The surface covered here, on a ricin B lectin domain-containing protein from Rhizoctonia solani, is made mostly of strands and their adjoining loops, with aromatic and aliphatic side chains set among charged ones. An 87-residue minibinder meets it with its second helix, a strand and the loops flanking that strand. All structures and effects on binding described here are predicted by a model, and none is measured in the laboratory.

Target sequence: MEVNASTGKVFGHQANGSKSQQWNLRPTSVGTCMSIRLLNGGMTGVSDVKQDEVVKASSLYNLNFMLILIRADKGFWIGHLSNPFLVYDLRGGNPADGTEICLWPKNDLEHQKWYFDPV

Starting binder sequence: SRPKRVAKKFIKLIKKYEKKGKSVRQIYLFIYSDLNEYEYLAKKLGVKKKDIKYVVKKVDKEIKKLAKEKGVPLDEFSVRISYKDLQ

The two are predicted to dock like this:
């Protein structure tokens, strides 16, 4: 998972060790919710918690950023607090660099299962 | 009580992961994911909010205690987020 901080695009990309592929997990005061933040500020989220909504990043306080991690058989689904059945999905299961991420109904496919590796 | 027993099961799971060699941050991610599932199911089954909060708070306290013992901060930490190679 990578971000272009200047455009707010969040996308799949081959690992390259860059700071654009590092994220800060910050627990919230709302139960077990987390925010997933850019290293230099801002957070990933969605403008509306709806199917097919594109995942973005913004430093503005206008994204739905209250996320929950749901353990899969391997890795995690990244759901939203208000509707945890909509999860971060690498669109179309396309492994190409730059593939966008969207909210999609939770399924058992590998492109919805995210591995979190502490740095 | 039922909430106490549920909290004890999560605390045992924390200790099990520790014995398996998981780091405190990995334990945190796994246990909080399991707590999210517990909260969701418990609400659907009509468990009182007070009992759910008791379990979450008790387990959270235990993880934070472990973090302090290991000297590992949990208030914010860096991760890489990846998906399995698709073929």

Each variant mutates the working design, initially the starting binder, and is compared with it.

Y28H/L74T changes a helix tyrosine that rests against the target's P27 and a loop leucine that only grazes the same proline. The modelled interface deteriorates. Both new side chains make only glancing contact with P27, and the binder's F77 loses its packing against target L25. Less nonpolar cover around the proline may be responsible, though the two mutations cannot be separated.

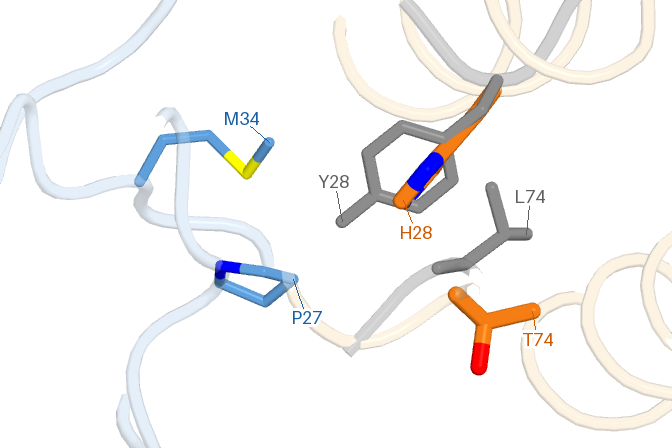
Y28H/L74T near target P27 and M34, with old side chains in gray, new ones in orange and target residues in blue. Each close-up shows one of several predicted models, with close polar atoms joined by dashes; the discussion ignores those that don't recur across predictions.

R80K alters a strand arginine that hydrogen-bonds to the backbone of target G17 and S18, touches G17 and Q22, and pairs through its own backbone with D117. The modelled interface is essentially unchanged, and the working design keeps R80. Lysine gives up the side-chain hydrogen bonds and leans on target V119, while the backbone pairing survives. The arginine's extra bonds appear to add little, perhaps because water satisfies such groups about as well.

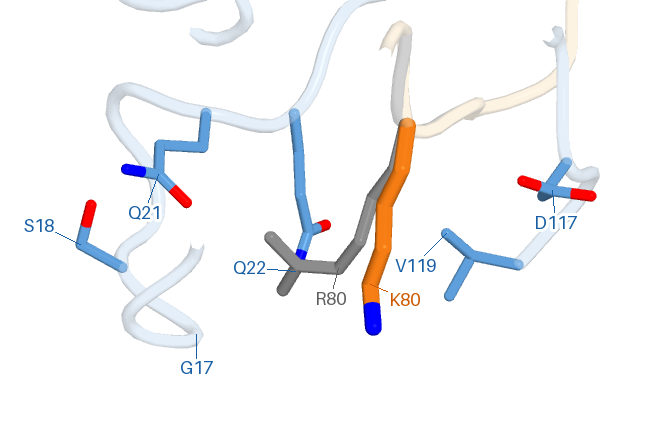
R80K with target G17, S18, Q21, Q22, D117 and V119.

I81F/Y83K replaces an isoleucine nestled among target M1, W23, I36, W114 and F116, along with a tyrosine lying against L90 and W114. By the model, this variant is less likely to bind. It has no reliable placement on the target, so its contacts cannot be read. Phenylalanine may be too bulky for the isoleucine's pocket, or lysine a poor partner for a nonpolar patch.

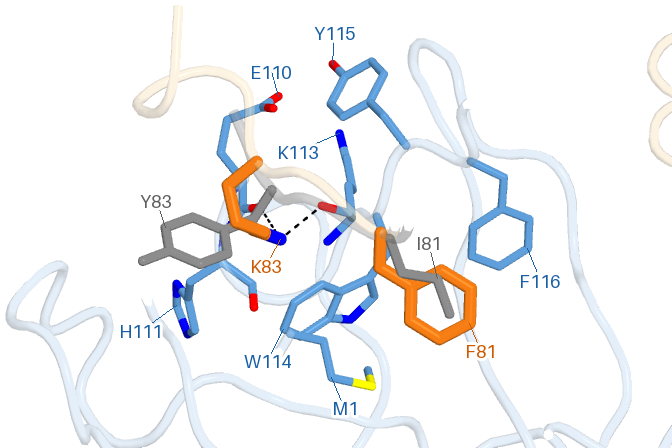
I81F/Y83K with target M1, E110, H111, K113, W114, Y115 and F116.

In F77R, the original strand residue engages target L25 through both its ring and a backbone hydrogen bond. The modelled interface deteriorates. Arginine merely brushes target W23, N24 and P118, and both links to L25 are gone. The ring probably helps seat this end of the strand in a way that a flexible, charged chain cannot.

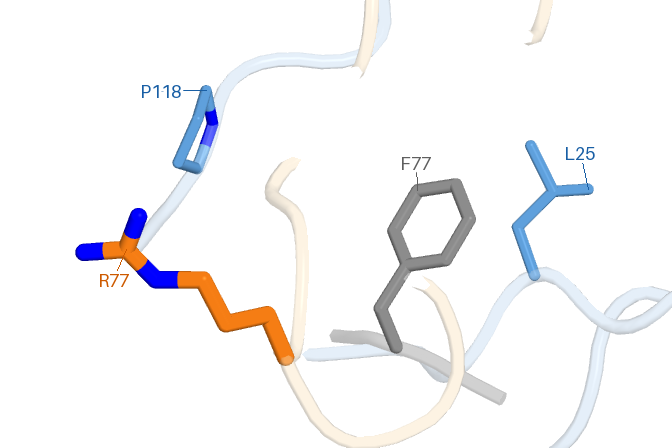
F77R with target L25 and P118.

S33Y exchanges a small helix residue that sits against target L69, I70, R71 and F76 for an aromatic one. The model makes binding less likely and finds no dependable arrangement of the complex. Serine already has close neighbours, so a plausible reading is that the ring has no room.

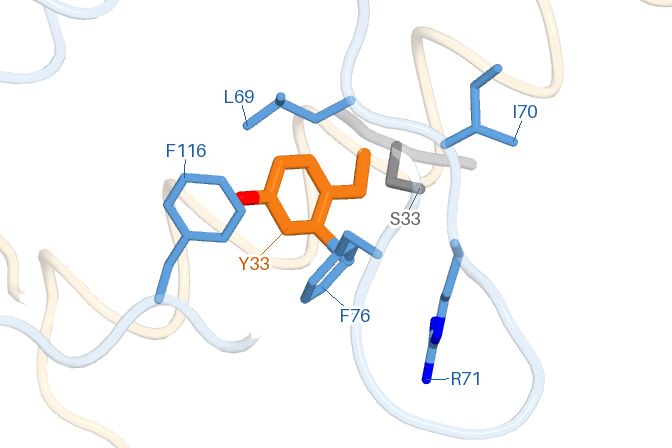
S33Y with target L69, I70, R71, F76 and F116.

Q26I/F30I changes two helix positions: the glutamine has no lasting contact with the target, while the phenylalanine lies on its R71 and F76. The modelled interface improves, and the variant becomes the working design. I26 reaches target P118, and I30 stays against R71 but leaves F76, which the binder's L29 now touches. The binder's Y17 loses its hydrogen bond to R71. New nonpolar contact with the proline and a better fit near F76 could each contribute, and neither mutation is tested alone.

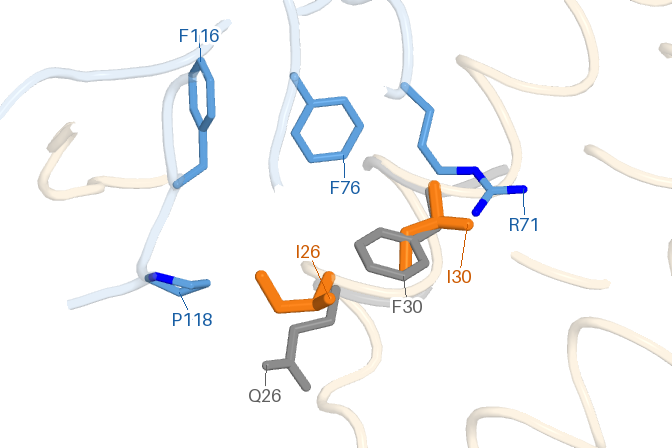
Q26I/F30I with target R71, F76, F116 and P118.

E76K reverses the charge of a binder loop residue that lies against target N24 and R26. The variant is less likely to bind, by the model. Lysine holds no steady contact with the target. Repulsion is a reasonable explanation, since a positive side chain now occupies the place beside R26.

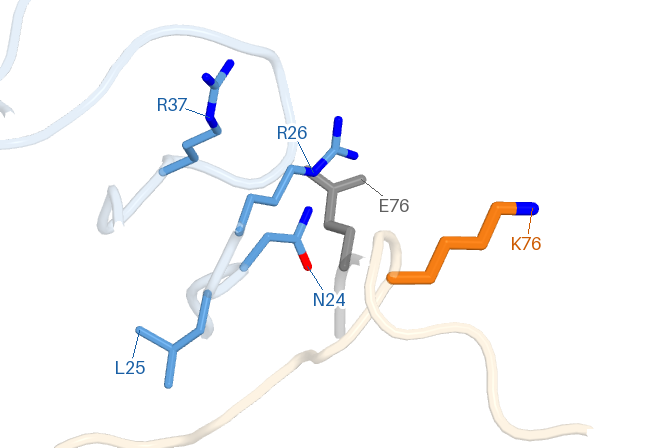
E76K with target N24, L25, R26 and R37.

E76Q replaces the same glutamate, next to target N24 and R26, with a neutral amide of similar shape. The modelled interface deteriorates. Glutamine retains N24 but loses R26. Since removing the charge is enough to do harm, the glutamate probably contributes an electrostatic attraction, even without a defined salt bridge.

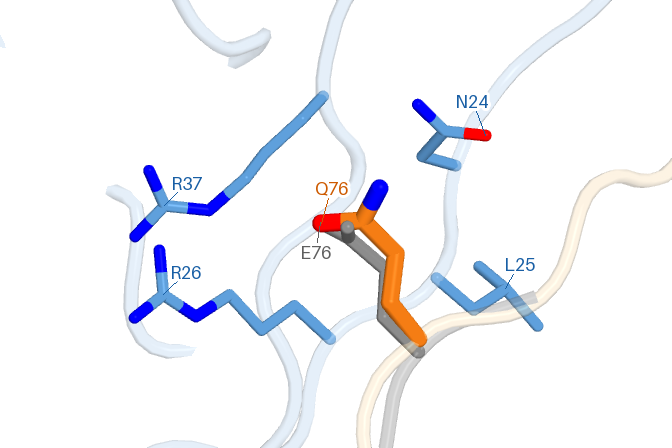
E76Q with target N24, L25, R26 and R37.

V79H/S82V acts on the strand. V79 pairs by its backbone with target W23 and fits among W23, L25, D117 and P118, while S82 pairs with Y115. Here the modelled interface deteriorates sharply. Both positions keep their backbone bonds and V82 adds contact with Y115, but H79 trades packing against W23 for F116, and the binder's F77 comes away from L25. The larger, polar histidine may pry up the neighbouring stretch of strand, although a cost from S82V cannot be excluded.

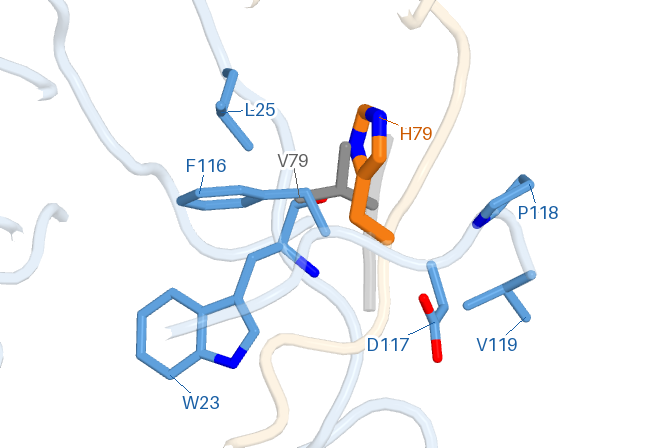
V79H with target W23, L25, F116, D117, P118 and V119.

L74Q changes, on its own, the loop leucine that just skims target P27. By the model, binding becomes much less likely. Glutamine makes no persistent target contact, and so small a loss does not explain the result. Since the variant with threonine here also fares worse, leucine may support the binder's own fold on the approach to the strand.

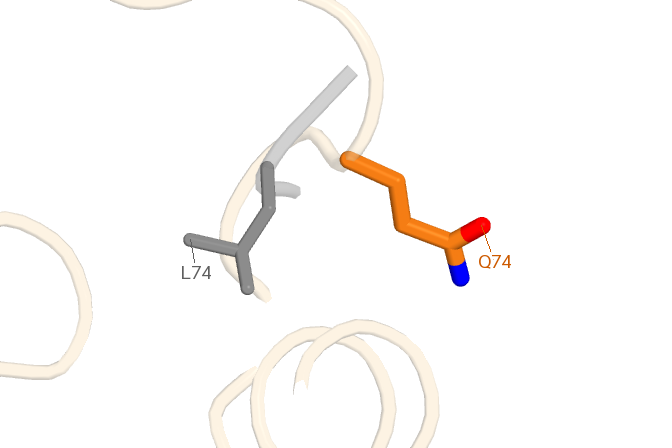
L74Q, with no target residue close enough to be drawn.

I81Y/S82T mutates the isoleucine in the pocket around target W23 and F116, whose backbone pairs with M1, and the serine paired with Y115. The modelled interface deteriorates greatly, and the binder shifts position. Y81 lies outside the pocket against target L90 and W114, T82 pairs with K113 instead of Y115, and the binder's F77 and S78 lose their hydrogen bonds to L25 and N24. The strand seems to slip out of register. Both variants with an aromatic residue at 81 suggest a pocket too tight for a ring, though each carries a second mutation.

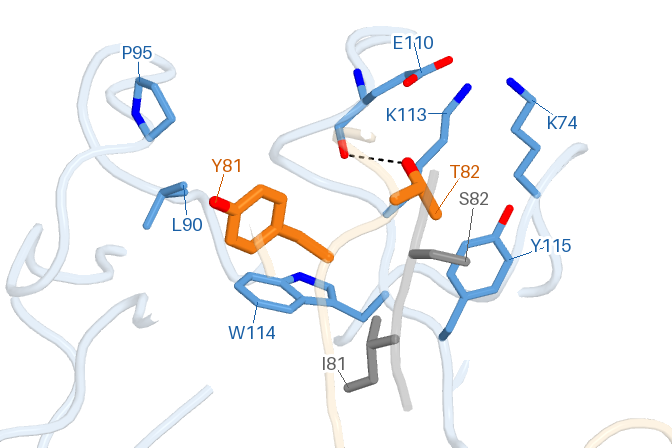
I81Y/S82T, with the old binder laid onto the new pose, near target K74, L90, P95, E110, K113, W114 and Y115.

I26D/D34K removes the helix isoleucine touching target P118 and the aspartate that forms a salt bridge with R71. The model rates this variant less likely to bind. Neither replacement keeps a regular contact with the target. Aspartate offers little to a proline ring and lysine should be repelled by the arginine, so either could account for the decline.

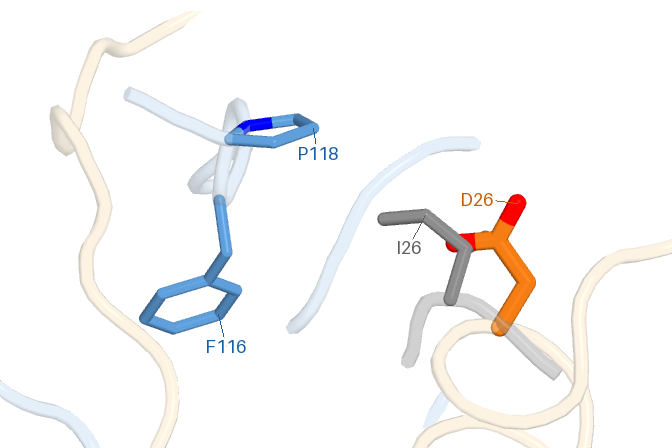
I26D with target F116 and P118.

L29M/R80V involves a helix leucine that contacts target L25, M34, F76 and F116, and the strand arginine, now touching G17 and V119 and hydrogen-bonded to the S18 backbone. By the model, the variant is more likely to bind, and both mutations are carried forward. M29 keeps L25 and F116 and reaches L69 and P118, while V80 retains only the backbone pairing with D117. Flexible methionine may fit the nonpolar patch better, and valine's preference for strands may steady the pairing. The credit cannot be divided, but the arginine again looks dispensable.

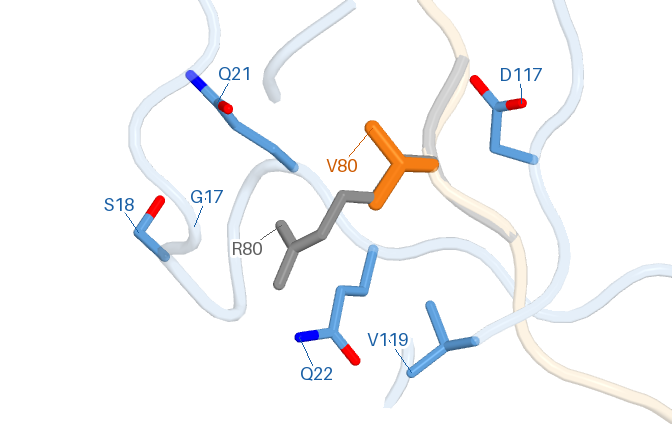
R80V with target G17, S18, Q21, Q22, D117 and V119.

D34N turns the aspartate salt-bridged to target R71 into its neutral counterpart. The modelled interface deteriorates. Asparagine keeps only a faint contact with the arginine. With size and shape nearly conserved, the negative charge is the likely source of aspartate's advantage.

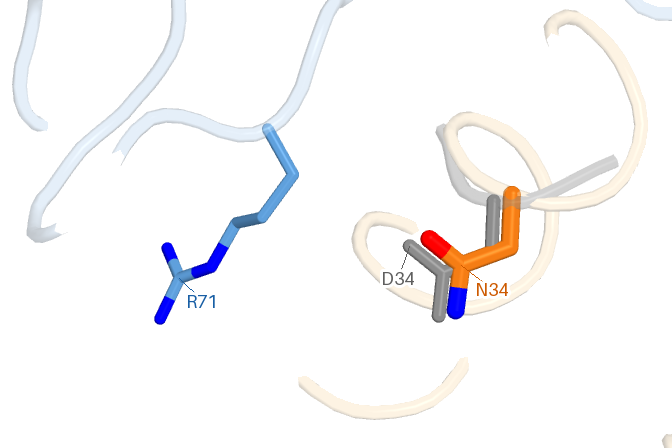
D34N with target R71.

D34H/E76V replaces two acidic residues, one bridged to target R71 and the other beside N24 and R26. The variant is far less likely to bind, by the model. H34 scarcely meets R71, and the binder's S33 loses the hydrogen bonds it makes in the working design to the backbone of target L69 and R71. V76 still touches both N24 and R26, which suggests that contact is no substitute for charge. The two lost attractions may add up.

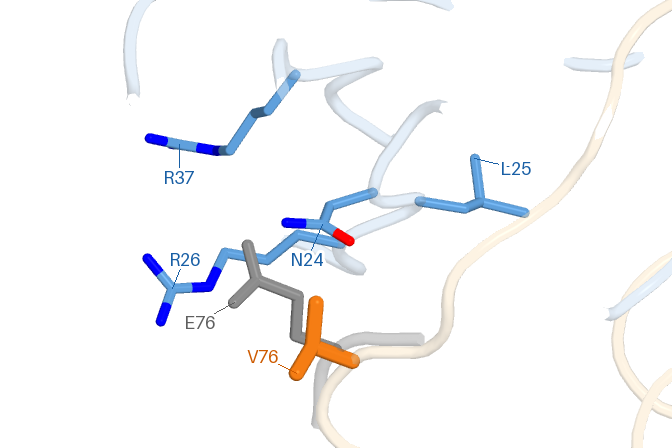
E76V with target N24, L25, R26 and R37.

Y32I substitutes a helix tyrosine that lies over target T32 and M34. The modelled interface improves, and this variant is the new working design. Isoleucine touches the same residues, while the binder's S33 gains packing against target L69 and its Y28 loses M34. The contacts change too little to give a clear reason, though a compact nonpolar side chain may let the helix settle more snugly.

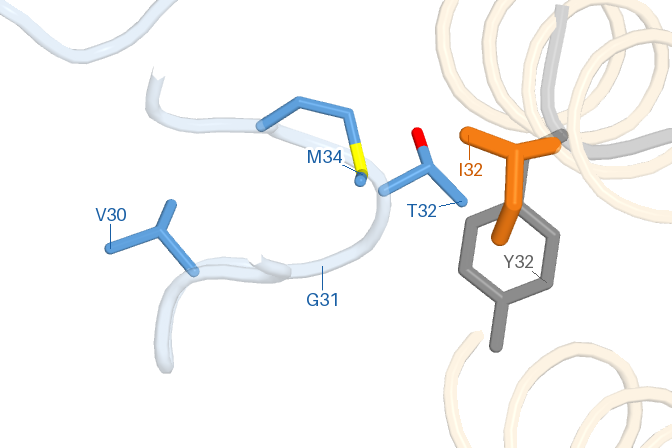
Y32I with target V30, G31, T32 and M34.

S33N modestly enlarges the serine that hydrogen-bonds to the backbone of target L69 and R71 and rests against L69 and F76. A steep deterioration of the modelled interface follows. Asparagine adds contact with I70 and R71 but loses the bond to L69. Elsewhere, the binder's M29 leaves target P118 and its E39 loses a hydrogen bond to T32. As with tyrosine, excess bulk is the likely problem, and the extra contacts may reflect crowding.

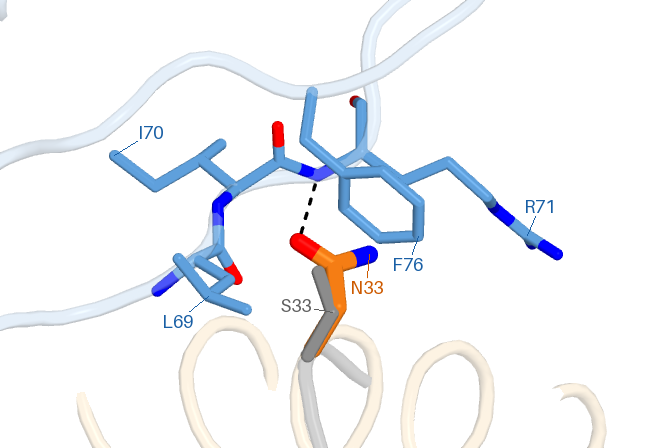
S33N with target L69, I70, R71 and F76.

S33Q/S82T alters that same serine, bonded to target L69 and R71, together with the strand serine paired with Y115. The model makes this variant much less likely to bind. T82 preserves the pairing, whereas Q33 behaves like asparagine, losing the L69 bond as the binder's M29 parts from target P118. The resemblance points to position 33, although the threonine's effect is not isolated.

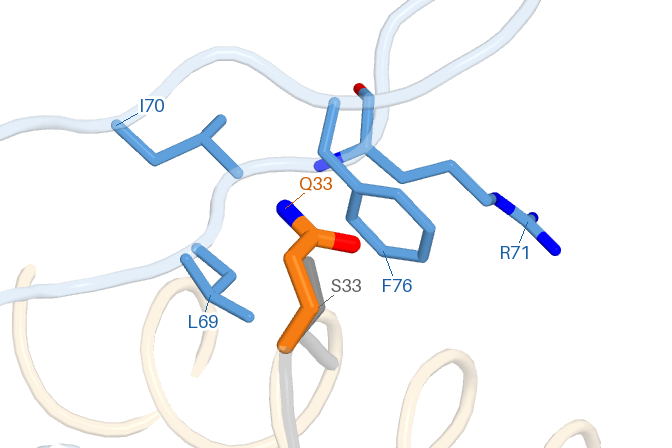
S33Q with target L69, I70, R71 and F76.

M29Q/E76M changes the methionine set among target L25, F76, F116 and P118, and the glutamate beside N24 and R26. The modelled interface deteriorates markedly. Q29 hydrogen-bonds to the F116 backbone but, of its former packing, retains only F76. M76 keeps the glutamate's neighbours without its charge. The new bond probably cannot repay the lost nonpolar contact, and neutralising position 76 is likely to add to the cost.

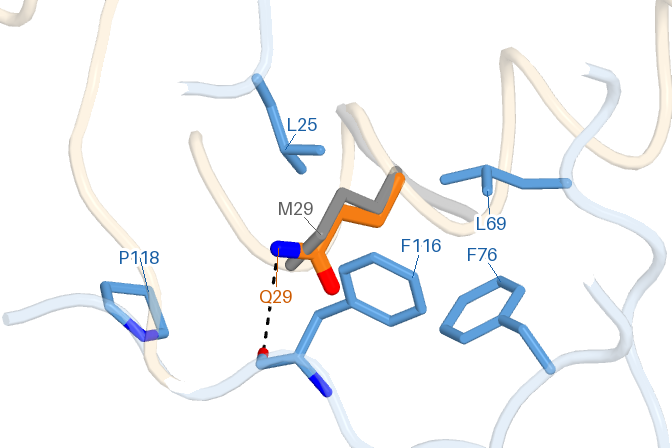
M29Q with target L25, L69, F76, F116 and P118.

The best design overall carries Q26I/L29M/F30I/Y32I/R80V. By the model, it is far more likely to bind than the starting binder, and its interface is predicted with confidence.

Final binder sequence: SRPKRVAKKFIKLIKKYEKKGKSVRIIYMIIISDLNEYEYLAKKLGVKKKDIKYVVKKVDKEIKKLAKEKGVPLDEFSVVISYKDLQ

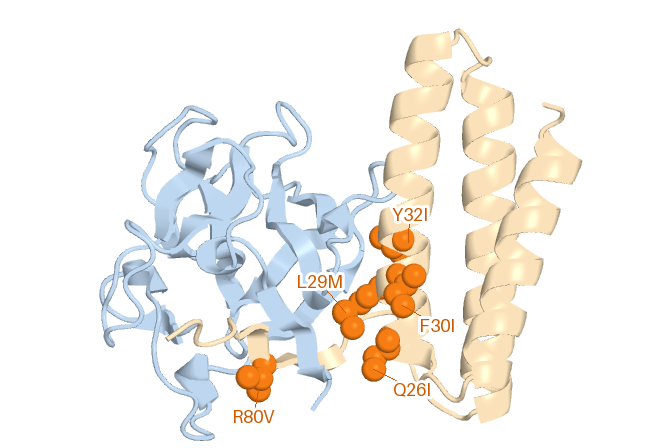
The whole final complex, with the target in pale blue, the binder in pale orange and side chains that differ from the start as orange spheres.

The predictions favor a binder whose strand, from 77 to 82, pairs in register with the target's backbone at L25, V119, W23, D117, M1 and Y115. Its side chains should match the nonpolar surface: phenylalanine at 77 against target L25, valine at 79 against W23, and isoleucine at 81 in the pocket formed by M1, W23, I36, W114 and F116, with tyrosine at 83 covering L90 and W114. Position 80 needs no long, charged side chain. Serine is the safest choice at 82, although its replacements, like those at 79, 81 and 83, appear only alongside other mutations.

On the binder's helix, the model prefers methionine at 29 for the patch around target L25, F76, F116 and P118, with isoleucines at 26 by P118, at 30 by R71 and at 32 by T32 and M34. Position 33 calls for a small serine able to reach the target's backbone. Acidic residues are favored at binder positions 34 and 76, facing target R71 and R26, and leucine at 74 is worth keeping despite its slight contact. The changes to avoid, by these predictions, are added bulk at 33 and probably at 81, polar side chains at the nonpolar positions, and loss or reversal of either negative charge.